Interviewer: Which surface of the target does the binder cover?

Designer: An exposed strand edge, with neighbouring helices and loops, on a putative protease from Enterobacteriaceae. The binder is a 73-residue minibinder. All structures and outcomes here are computed, and none is confirmed by experiment.

Interviewer: These are the sequences.

Target: MAERTGLIIPLTRSLMAQVNAQMRPHFSKLPDGFHIGLNISVSYINAPTFIDDCLHYQRGFEGKAVKLMLEITEQEPLLLNGAVVDKLNTLHSRGFSIALDNFGTGYSGLSCRHELVFDYIKIDQSFVGRVTGEAPTSKLLDCVIEMARTLSLRIIAEGVETEAQRDYLNRQSIHLLQGYYF

Starting binder: MSPPSTFYLLSASLRPDGRTARARISPLLDAGDRDPRRRARAREILRELARALGLEFDDRDGRATATFPIVAR

In silico complex, binder last:
């Protein structure tokens, strides 16, 4: 069994501390535009210490040319309630970038997103891998792209493996790609 | 915010085993950028970062990755 009930909070705190400790000796070597993202569960966002923990983590990067990002998995959209959105908006106002990770695998209603101030949607290989030219499943990716455009969000596309996938994403004006093709 | 340029993202996450975490660094590249020199430079910079940070660089994946133990504190 992979889940450890009740441990997500202390483990995520330890991850924050380790990321800071591992990066600290190397800040002067980082290229401009370096981002550090943490995958955050919604259950941690609900913790009463979440805001203070993130701000303490942020202080470890004070004066450094890095952007901190919170990567939120939208696997359980009903848990992304107004209190969670308020906390994320607070951290965004303090300089964190917000990314919705694994978007489209737990897809939910748009009303929640109108209140969330966020910067990126990350789409994974399961969406990108459906770019085969004429497969009906390519329409799901088009729907996600159109939604992001309507909401003025940037897409980070993962798992780009072929020139055909890259060319399709380029025609859709997606500018942040990662994967094997590169 | 400026147009897309080389954007390096380190993503860190807990693994499902509750005992390890993963860090990965990837360059995020513009789909419209067809200049092979910019892509080659981004990979070169990533290799240097991987070496400095003790991450394993994977030429097939274009990422630098490490898995490390994590303990609740």
């Amino acid at each position: 069994m992979a889940e450890r009930t009740g441990l997500i909070i202390p483990l995520t705190r330890s991850l924050m501390a380790q990321v800071n400790a591992q990066m600290r000796p190397h800040f002067s070597k980082l290229p401009d535009g370096f981002h550090i993202g943490l995958n955050i569960s919604v259950s941690y966002i609900n913790a009463p210490t979440f805001i203070d923990d993130c701000l303490h983590y942020q202080r470890g990067f004070e004066g450094k040319a890095v952007k901190l990002m919170l990567e939120i998995t939208e696997q359980e959209p009903l848990l992304l309630n107004g209190a969670v959105v308020d906390k994320l908006n607070t951290l965004h106002s303090r300089g964190f970038s917000i990314a919705l990770d694994n978007f489209g695998t737990g897809y939910s209603g748009l009303s929640c997103r109108h209140e969330l101030v966020f910067d990126y949607i990350k789409i994974d290989q399961s969406f990108v891998g459906r770019v085969t030219g004429e497969a009906p499943t390519s329409k799901l990716l088009d729907c996600v792209i159109e939604m992001a455009r309507t909401l003025s969000l940037r897409i980070i596309a993962e798992g780009v493996e072929t020139e055909a996938q890259r060319d399709y994403l380029n025609r859709q004006s997606i500018h942040l790609l990662q994967g094997y093709y590169f | 915010m400026s147009p897309p340029s080389t954007f390096y993202l380190l993503s860190a996450s807990l693994r499902p085993d509750g005992r390890t975490a993963r860090a990965r660094i990837s360059p995020l590249l513009d789909a419209g950028d067809r200049d092979p020199r910019r892509r080659a430079r981004a990979r070169e910079i990533l290799r240097e970062l991987a070496r400095a940070l003790g991450l394993e660089f994977d030429d097939r994946d274009g990422r630098a990755t490490a898995t490390f133990p994590i303990v609740a504190r």

Does Leu49 to Pro, with Ala52 to Ser, improve recognition of the target?

Designer: No, predicted recognition worsens. Binder position 49 trades the target's Pro31 for Leu30, and position 52 loses its backbone hydrogen bond to target His26. Proline probably strains this binder helix, though neither substitution is tested alone.

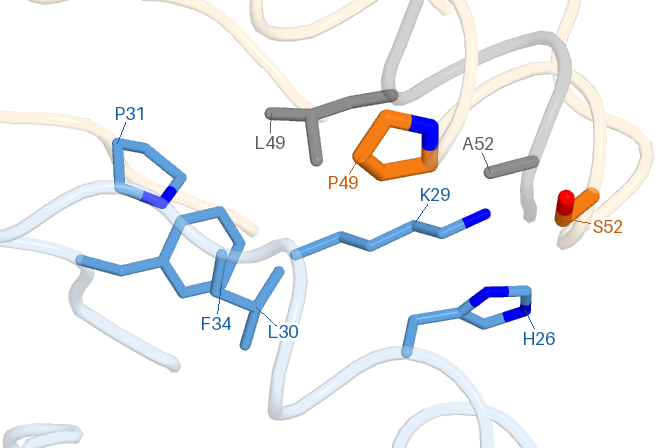
Leu49 to Pro and Ala52 to Ser near target His26 and Pro31, with old side chains gray, new ones orange and target residues blue. Here and below, any dashes link polar atoms that lie close in one sampled model; only those that persist from model to model count as bonds in the text.

Interviewer: Tell me whether Ser11 to Ala binds better or worse than the running best.

Designer: Worse, by prediction. The serine, in the binder's first strand, hydrogen-bonds to target Glu71. Alanine has no hydroxyl, which likely leaves that carboxylate short of a partner.

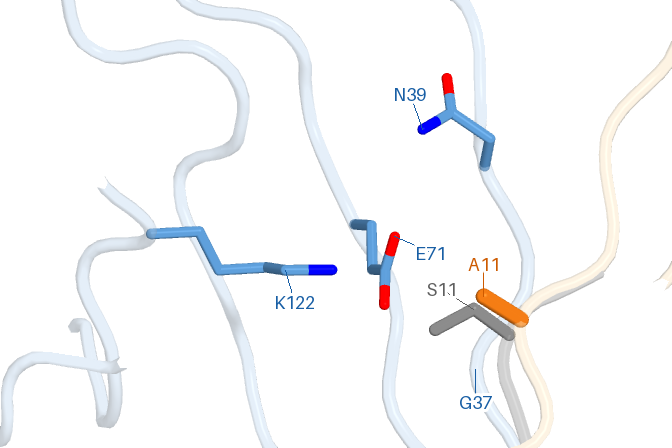
Ser11 to Ala near target Gly37 and Glu71.

Interviewer: What verdict would you give Asp17 to Gln?

Designer: Strongly unfavourable in the model. Neither residue in this binder loop holds steady contact with the target. Binder Tyr8 loses a backbone hydrogen bond to target Gly33, but the contacts don't explain so large a drop.

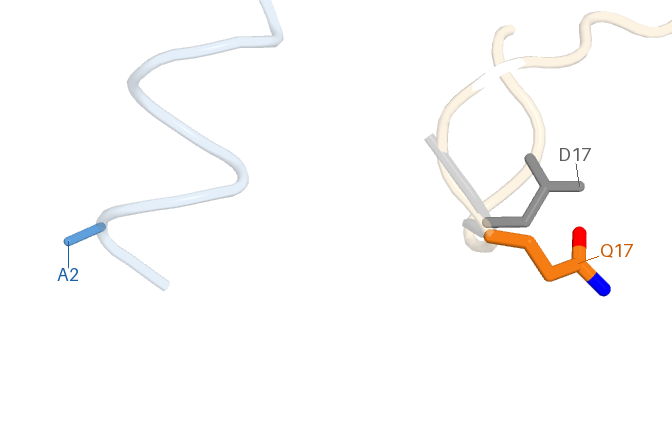
Asp17 to Gln with target Ala2.

Interviewer: Do Leu9 to Ile, Pro16 to Leu and Arg34 to Asp improve recognition?

Designer: No, predicted recognition falls sharply. Binder Ile9 still meets target His35 and Met69, and loop residue Leu16 only grazes the target. Binder Asp34 removes a like-charge pairing with target Arg166 but gives up the salt bridge to Asp167. The blame can't be assigned.

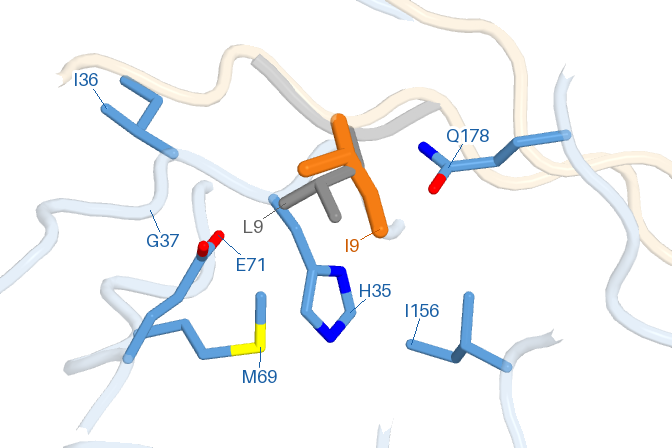
Leu9 to Ile near target His35 and Met69.

Interviewer: Is binding better or worse with Pro4 to Lys and Ile70 to Met?

Designer: Worse, as modelled. Binder position 4 has no lasting contact either way. In the binder's tail, Met70 keeps target Ser14, Leu15 and Gln18 but loses Leu11, so a flexible side chain may fit this helix less snugly.

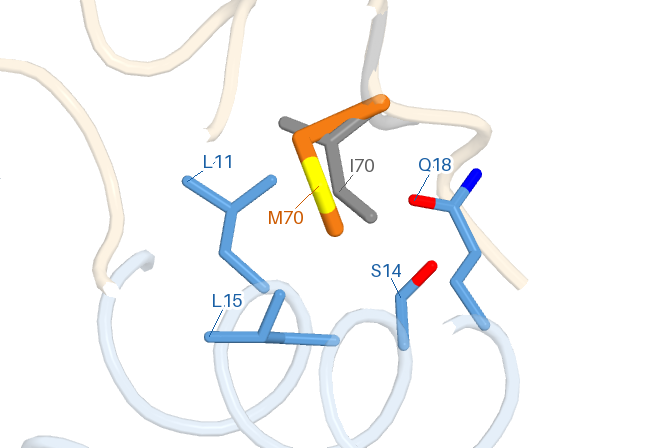
Ile70 to Met beside target Leu11, Ser14, Leu15 and Gln18.

Interviewer: Your verdict on Ala52 to Ile with Leu53 to Lys?

Designer: Unfavourable; predicted binding goes down. Binder Ile52 reaches target His26 and Lys29, while Lys53 stays against target Met23 and His26. A charge beside methionine may be costly, and beta-branched isoleucine suits helices less well. Binder Leu49 also loses target Pro31.

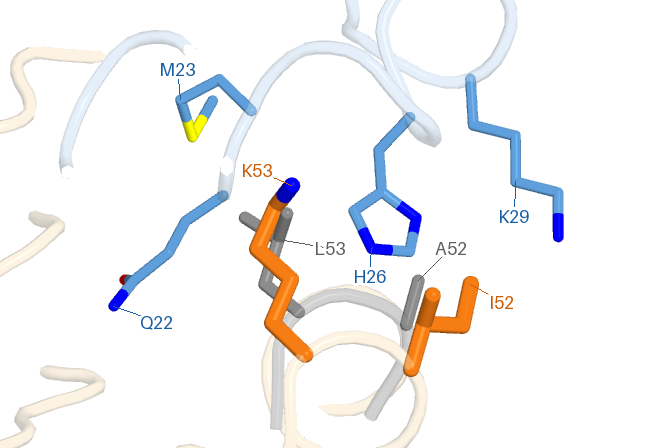
Leu53 to Lys and Ala52 to Ile near target Met23, His26 and Lys29.

Interviewer: Does Pro4 to Phe, with Thr6 to Ser, improve recognition?

Designer: No, computed recognition declines. Phe4 finds no steady partner, and Ser6 loses threonine's faint touch on target Asp32. These binder loop contacts explain little.

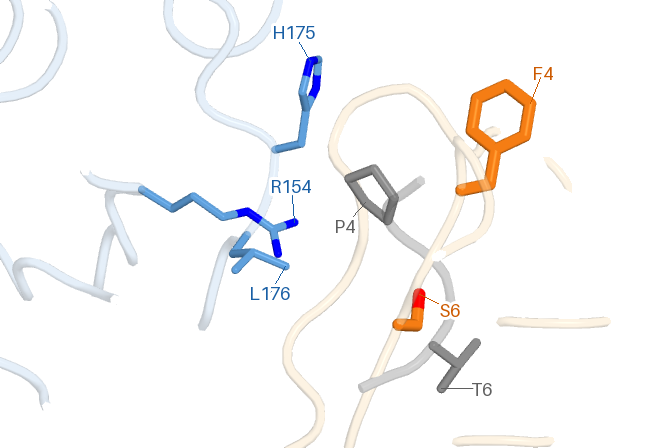
Thr6 to Ser and Pro4 to Phe with target Arg154, His175 and Leu176.

Interviewer: Tell me whether Tyr8 to Asp with Leu14 to His binds better or worse.

Designer: Far worse in the prediction, which can no longer place the binder reliably. Previously, binder Tyr8 lay against target Pro31 and Phe34, and Leu14 against target Ile8, Leu11 and Leu15. Polar replacements plausibly undermine both greasy contacts.

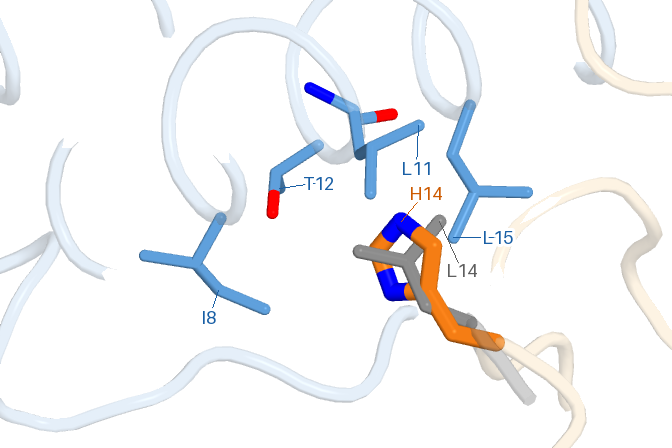
Leu14 to His near target Ile8, Leu11 and Leu15.

Interviewer: What is your verdict on Leu14 to Tyr alone?

Designer: Very unfavourable; expected binding drops steeply. Tyrosine keeps target Leu11 and hydrogen-bonds to the backbone of target Thr12, but loses Ile8 and Leu15. The site seems to prefer an aliphatic side chain to a ring.

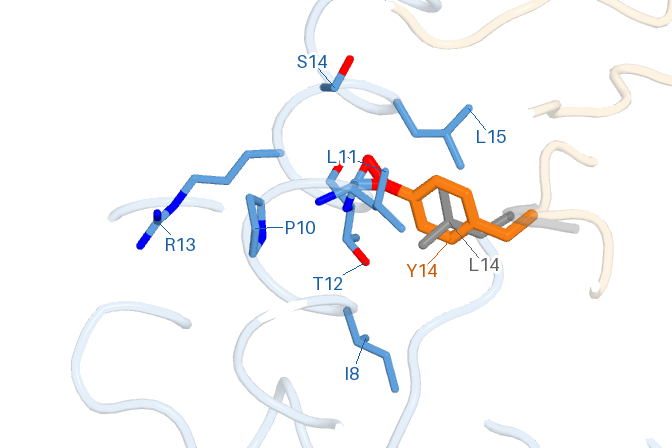
Leu14 to Tyr among target Ile8, Leu11, Thr12 and Leu15.

Interviewer: Does Ile25 to Tyr improve recognition?

Designer: No, it is predicted to be much poorer. Both residues touch target Phe34 from the binder's second strand, but binder Leu49 loses target Pro31. The bulkier ring may disturb the packing nearby.

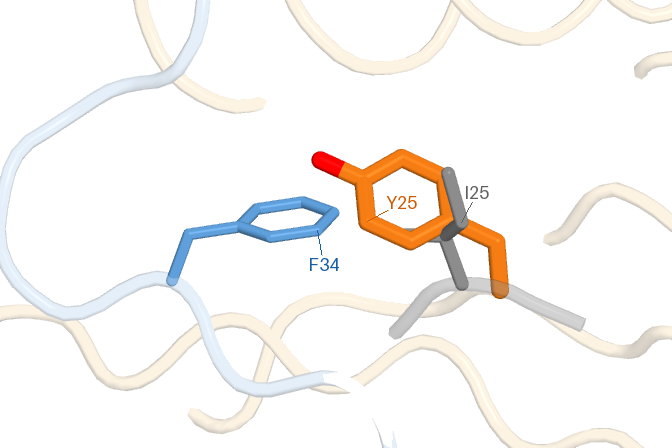
Ile25 to Tyr beside target Phe34.

Interviewer: Is Ala12 to Gln better or worse than the running best?

Designer: Worse, according to the model. Glutamine keeps the backbone hydrogen bonds to target Gly37 and Asn39, and reaches past Leu15 to Val19. That puts an amide in greasy surroundings, which probably favour the small alanine.

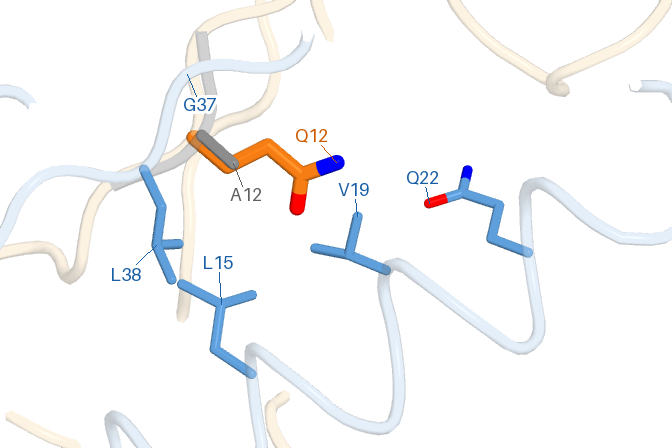
Ala12 to Gln near target Leu15, Val19 and Gly37.

Interviewer: How do you judge Leu10 to Val, Ser13 to Arg and Arg63 to Ala?

Designer: Highly unfavourable for predicted binding. Binder Val10 retains strand pairing and target Phe34, but exchanges Met23 for Ile36. Binder Arg13 still meets target Asn39, and Ala63 loses a glancing contact with target Gly159. Shortening position 10 is a plausible cause, but isn't isolated.

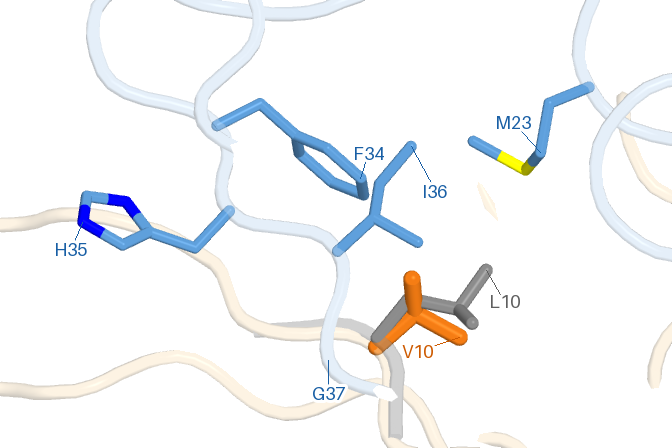
Leu10 to Val near target Met23, Phe34 and Ile36.

Interviewer: Does Ala52 to Leu improve recognition?

Designer: Yes, predicted recognition improves, and this becomes the running best. Alanine offered a backbone hydrogen bond to target His26; leucine rests against His26 and Lys29, probably burying more surface while suiting the helix. Isoleucine reached the same pair, so that earlier round may have suffered from its branching or from binder Lys53. Binder Tyr8's bond to target Gly33 disappears here too, so it seems dispensable.

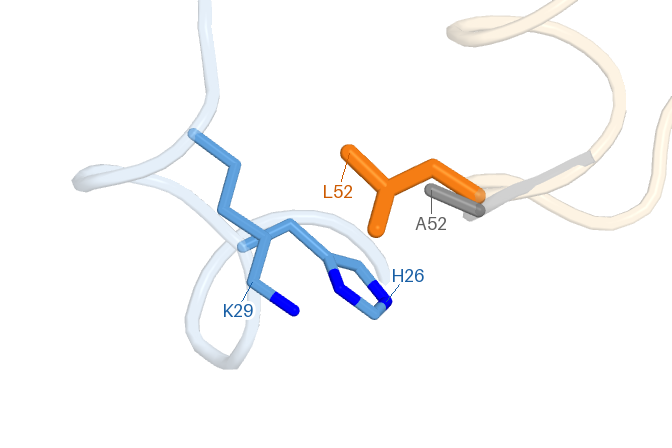
Ala52 to Leu beside target His26 and Lys29.

Interviewer: Tell me whether Phe7 to Asn, Leu9 to Lys and Asp30 to Leu bind better or worse.

Designer: Much worse, as computed. Binder position 7 lets go of target His35 and Leu176. Binder Lys9 forms a salt bridge with target Glu71, but loses Met69 and approaches the like-charged Lys122. Binder Leu30 loses the hydrogen bond to target His175. The new bridge apparently can't offset all that.

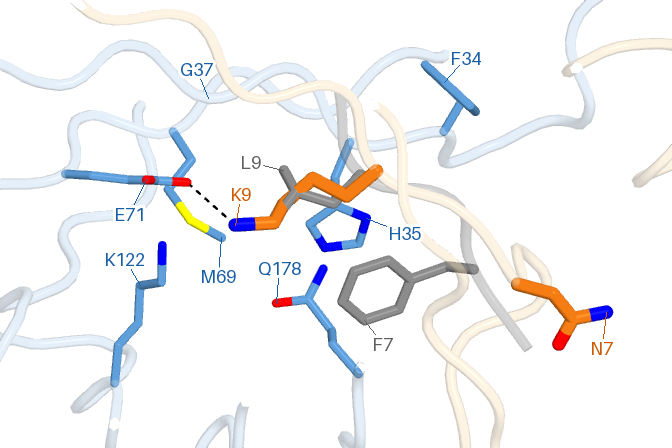
Leu9 to Lys and Phe7 to Asn near target His35, Met69, Glu71 and Lys122.

Interviewer: What verdict would you give Ser13 to Thr with Gly62 to Asn?

Designer: Favourable; predicted binding goes up, and both are kept. Threonine, a good strand former, stays against target Asn39, while binder Asn62 brushes target Gln178, Gly179 and Phe182. Nearby, binder Asp61 gains a backbone hydrogen bond to target Gln178, and binder Arg63 a salt bridge with target Glu158. Either substitution could be responsible.

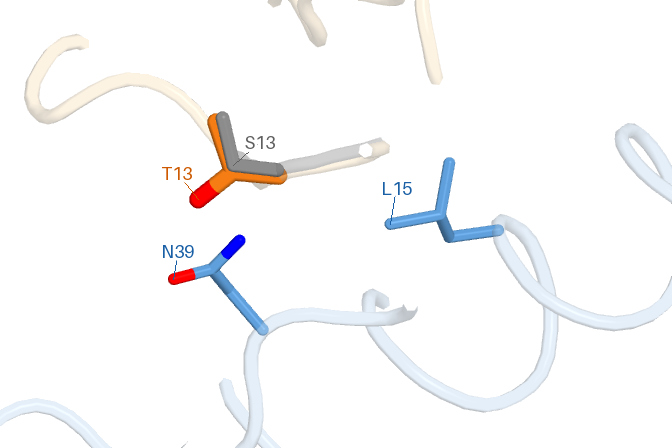
Ser13 to Thr near target Leu15 and Asn39.

Interviewer: Do Leu10 to Lys, Asp30 to Asn and Asp61 to Glu improve recognition?

Designer: No, predicted recognition falls drastically, and no trustworthy binding arrangement emerges. Binder Asp30 and Asp61 had hydrogen-bonded to target His175 and Gln178, and their replacements are conservative. I suspect Lys10 most, since it puts a charge where leucine met target Met23 and Phe34.

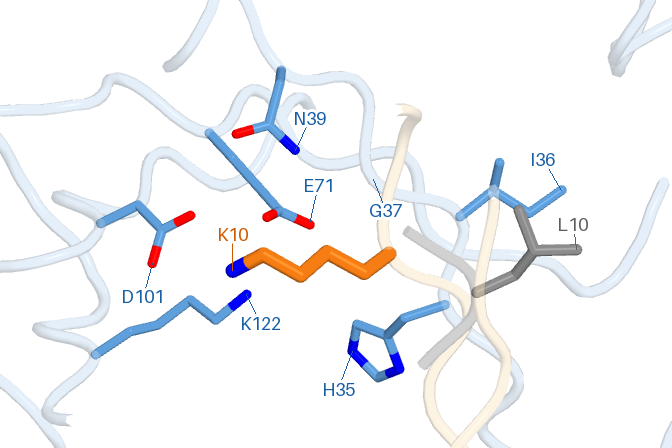
Leu10 to Lys, laid onto the earlier design's pose, near target His35, Ile36 and Gly37.

Interviewer: Is binding better or worse with Pro16 to Leu and Ala72 to Leu?

Designer: Worse, by prediction. Binder Leu72 meets the same target Pro10 and Leu11 as alanine. Binder Leu16 keeps target Met1 but loses a backbone hydrogen bond to Arg4. The recently gained bonds to target Gln178 and Glu158 also vanish, perhaps through a shift of the binder.

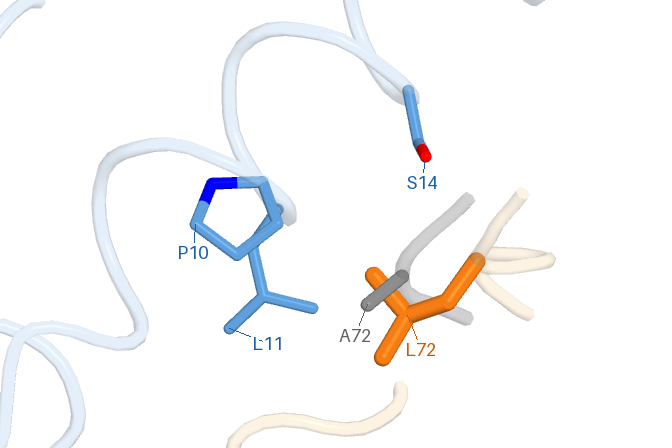
Ala72 to Leu beside target Pro10 and Leu11.

Interviewer: Your verdict on Gly32 to Glu, Arg39 to Pro and Ile70 to Val?

Designer: Favourable; modelled binding rises, and all are kept. Binder Glu32 loses a backbone hydrogen bond to target Asn170, Pro39 keeps target Phe182, and Val70 retains only target Leu11. Meanwhile binder Pro4 reaches target Leu176, Ala21 reaches target Leu15, and Ala31 replaces Asp30 in hydrogen-bonding to target His175. The binder may seat better overall, but no single substitution earns the credit.

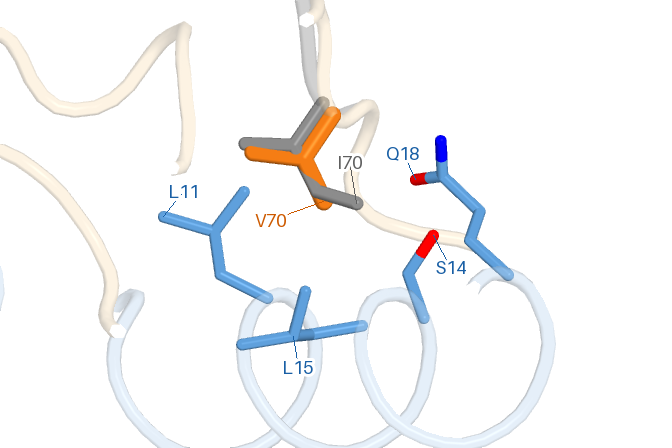
Ile70 to Val near target Leu11, Ser14, Leu15 and Gln18.

Interviewer: Which design is best overall?

Designer: That last one, carrying Thr13, Glu32, Pro39, Leu52, Asn62 and Val70. It is predicted to bind far better than the start, with a confidently modelled interface.

Final binder: MSPPSTFYLLSATLRPDGRTARARISPLLDAEDRDPRRPARAREILRELARLLGLEFDDRDNRATATFPVVAR

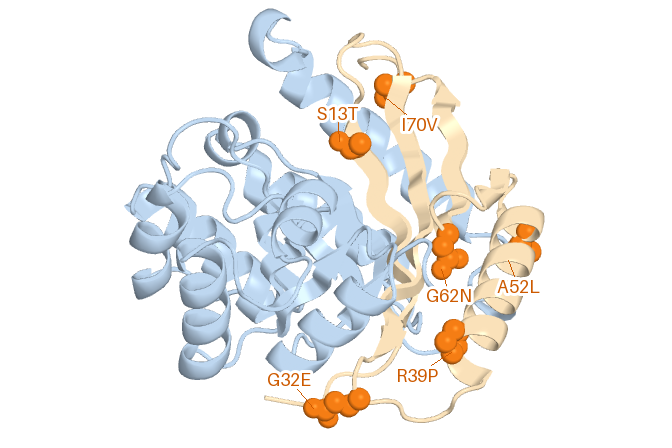
The final complex, with the target pale blue, the binder pale orange and side chains that differ from the start as orange spheres.

Interviewer: What does this target want from a binder?

Designer: The predictions favour a strand paired with the target's His35, Gly37 and Asn39. Along that binder strand, they favour aromatics at 7 and 8, leucines at 9, 10 and 14, a hydroxyl at 11 for target Glu71, and a small residue at 12. In the binder's helix, they favour leucines at 49, 52 and 53, covering target Met23, His26, Lys29 and Pro31. Polar residues at binder positions 61 to 63 appear to suit target Glu158, Gln178 and Gly179, though that evidence comes from combined substitutions.

They argue against charges on the greasy contacts, tyrosine at binder positions 14 or 25, and replacing binder Asp17, even though it makes no steady contact with the target.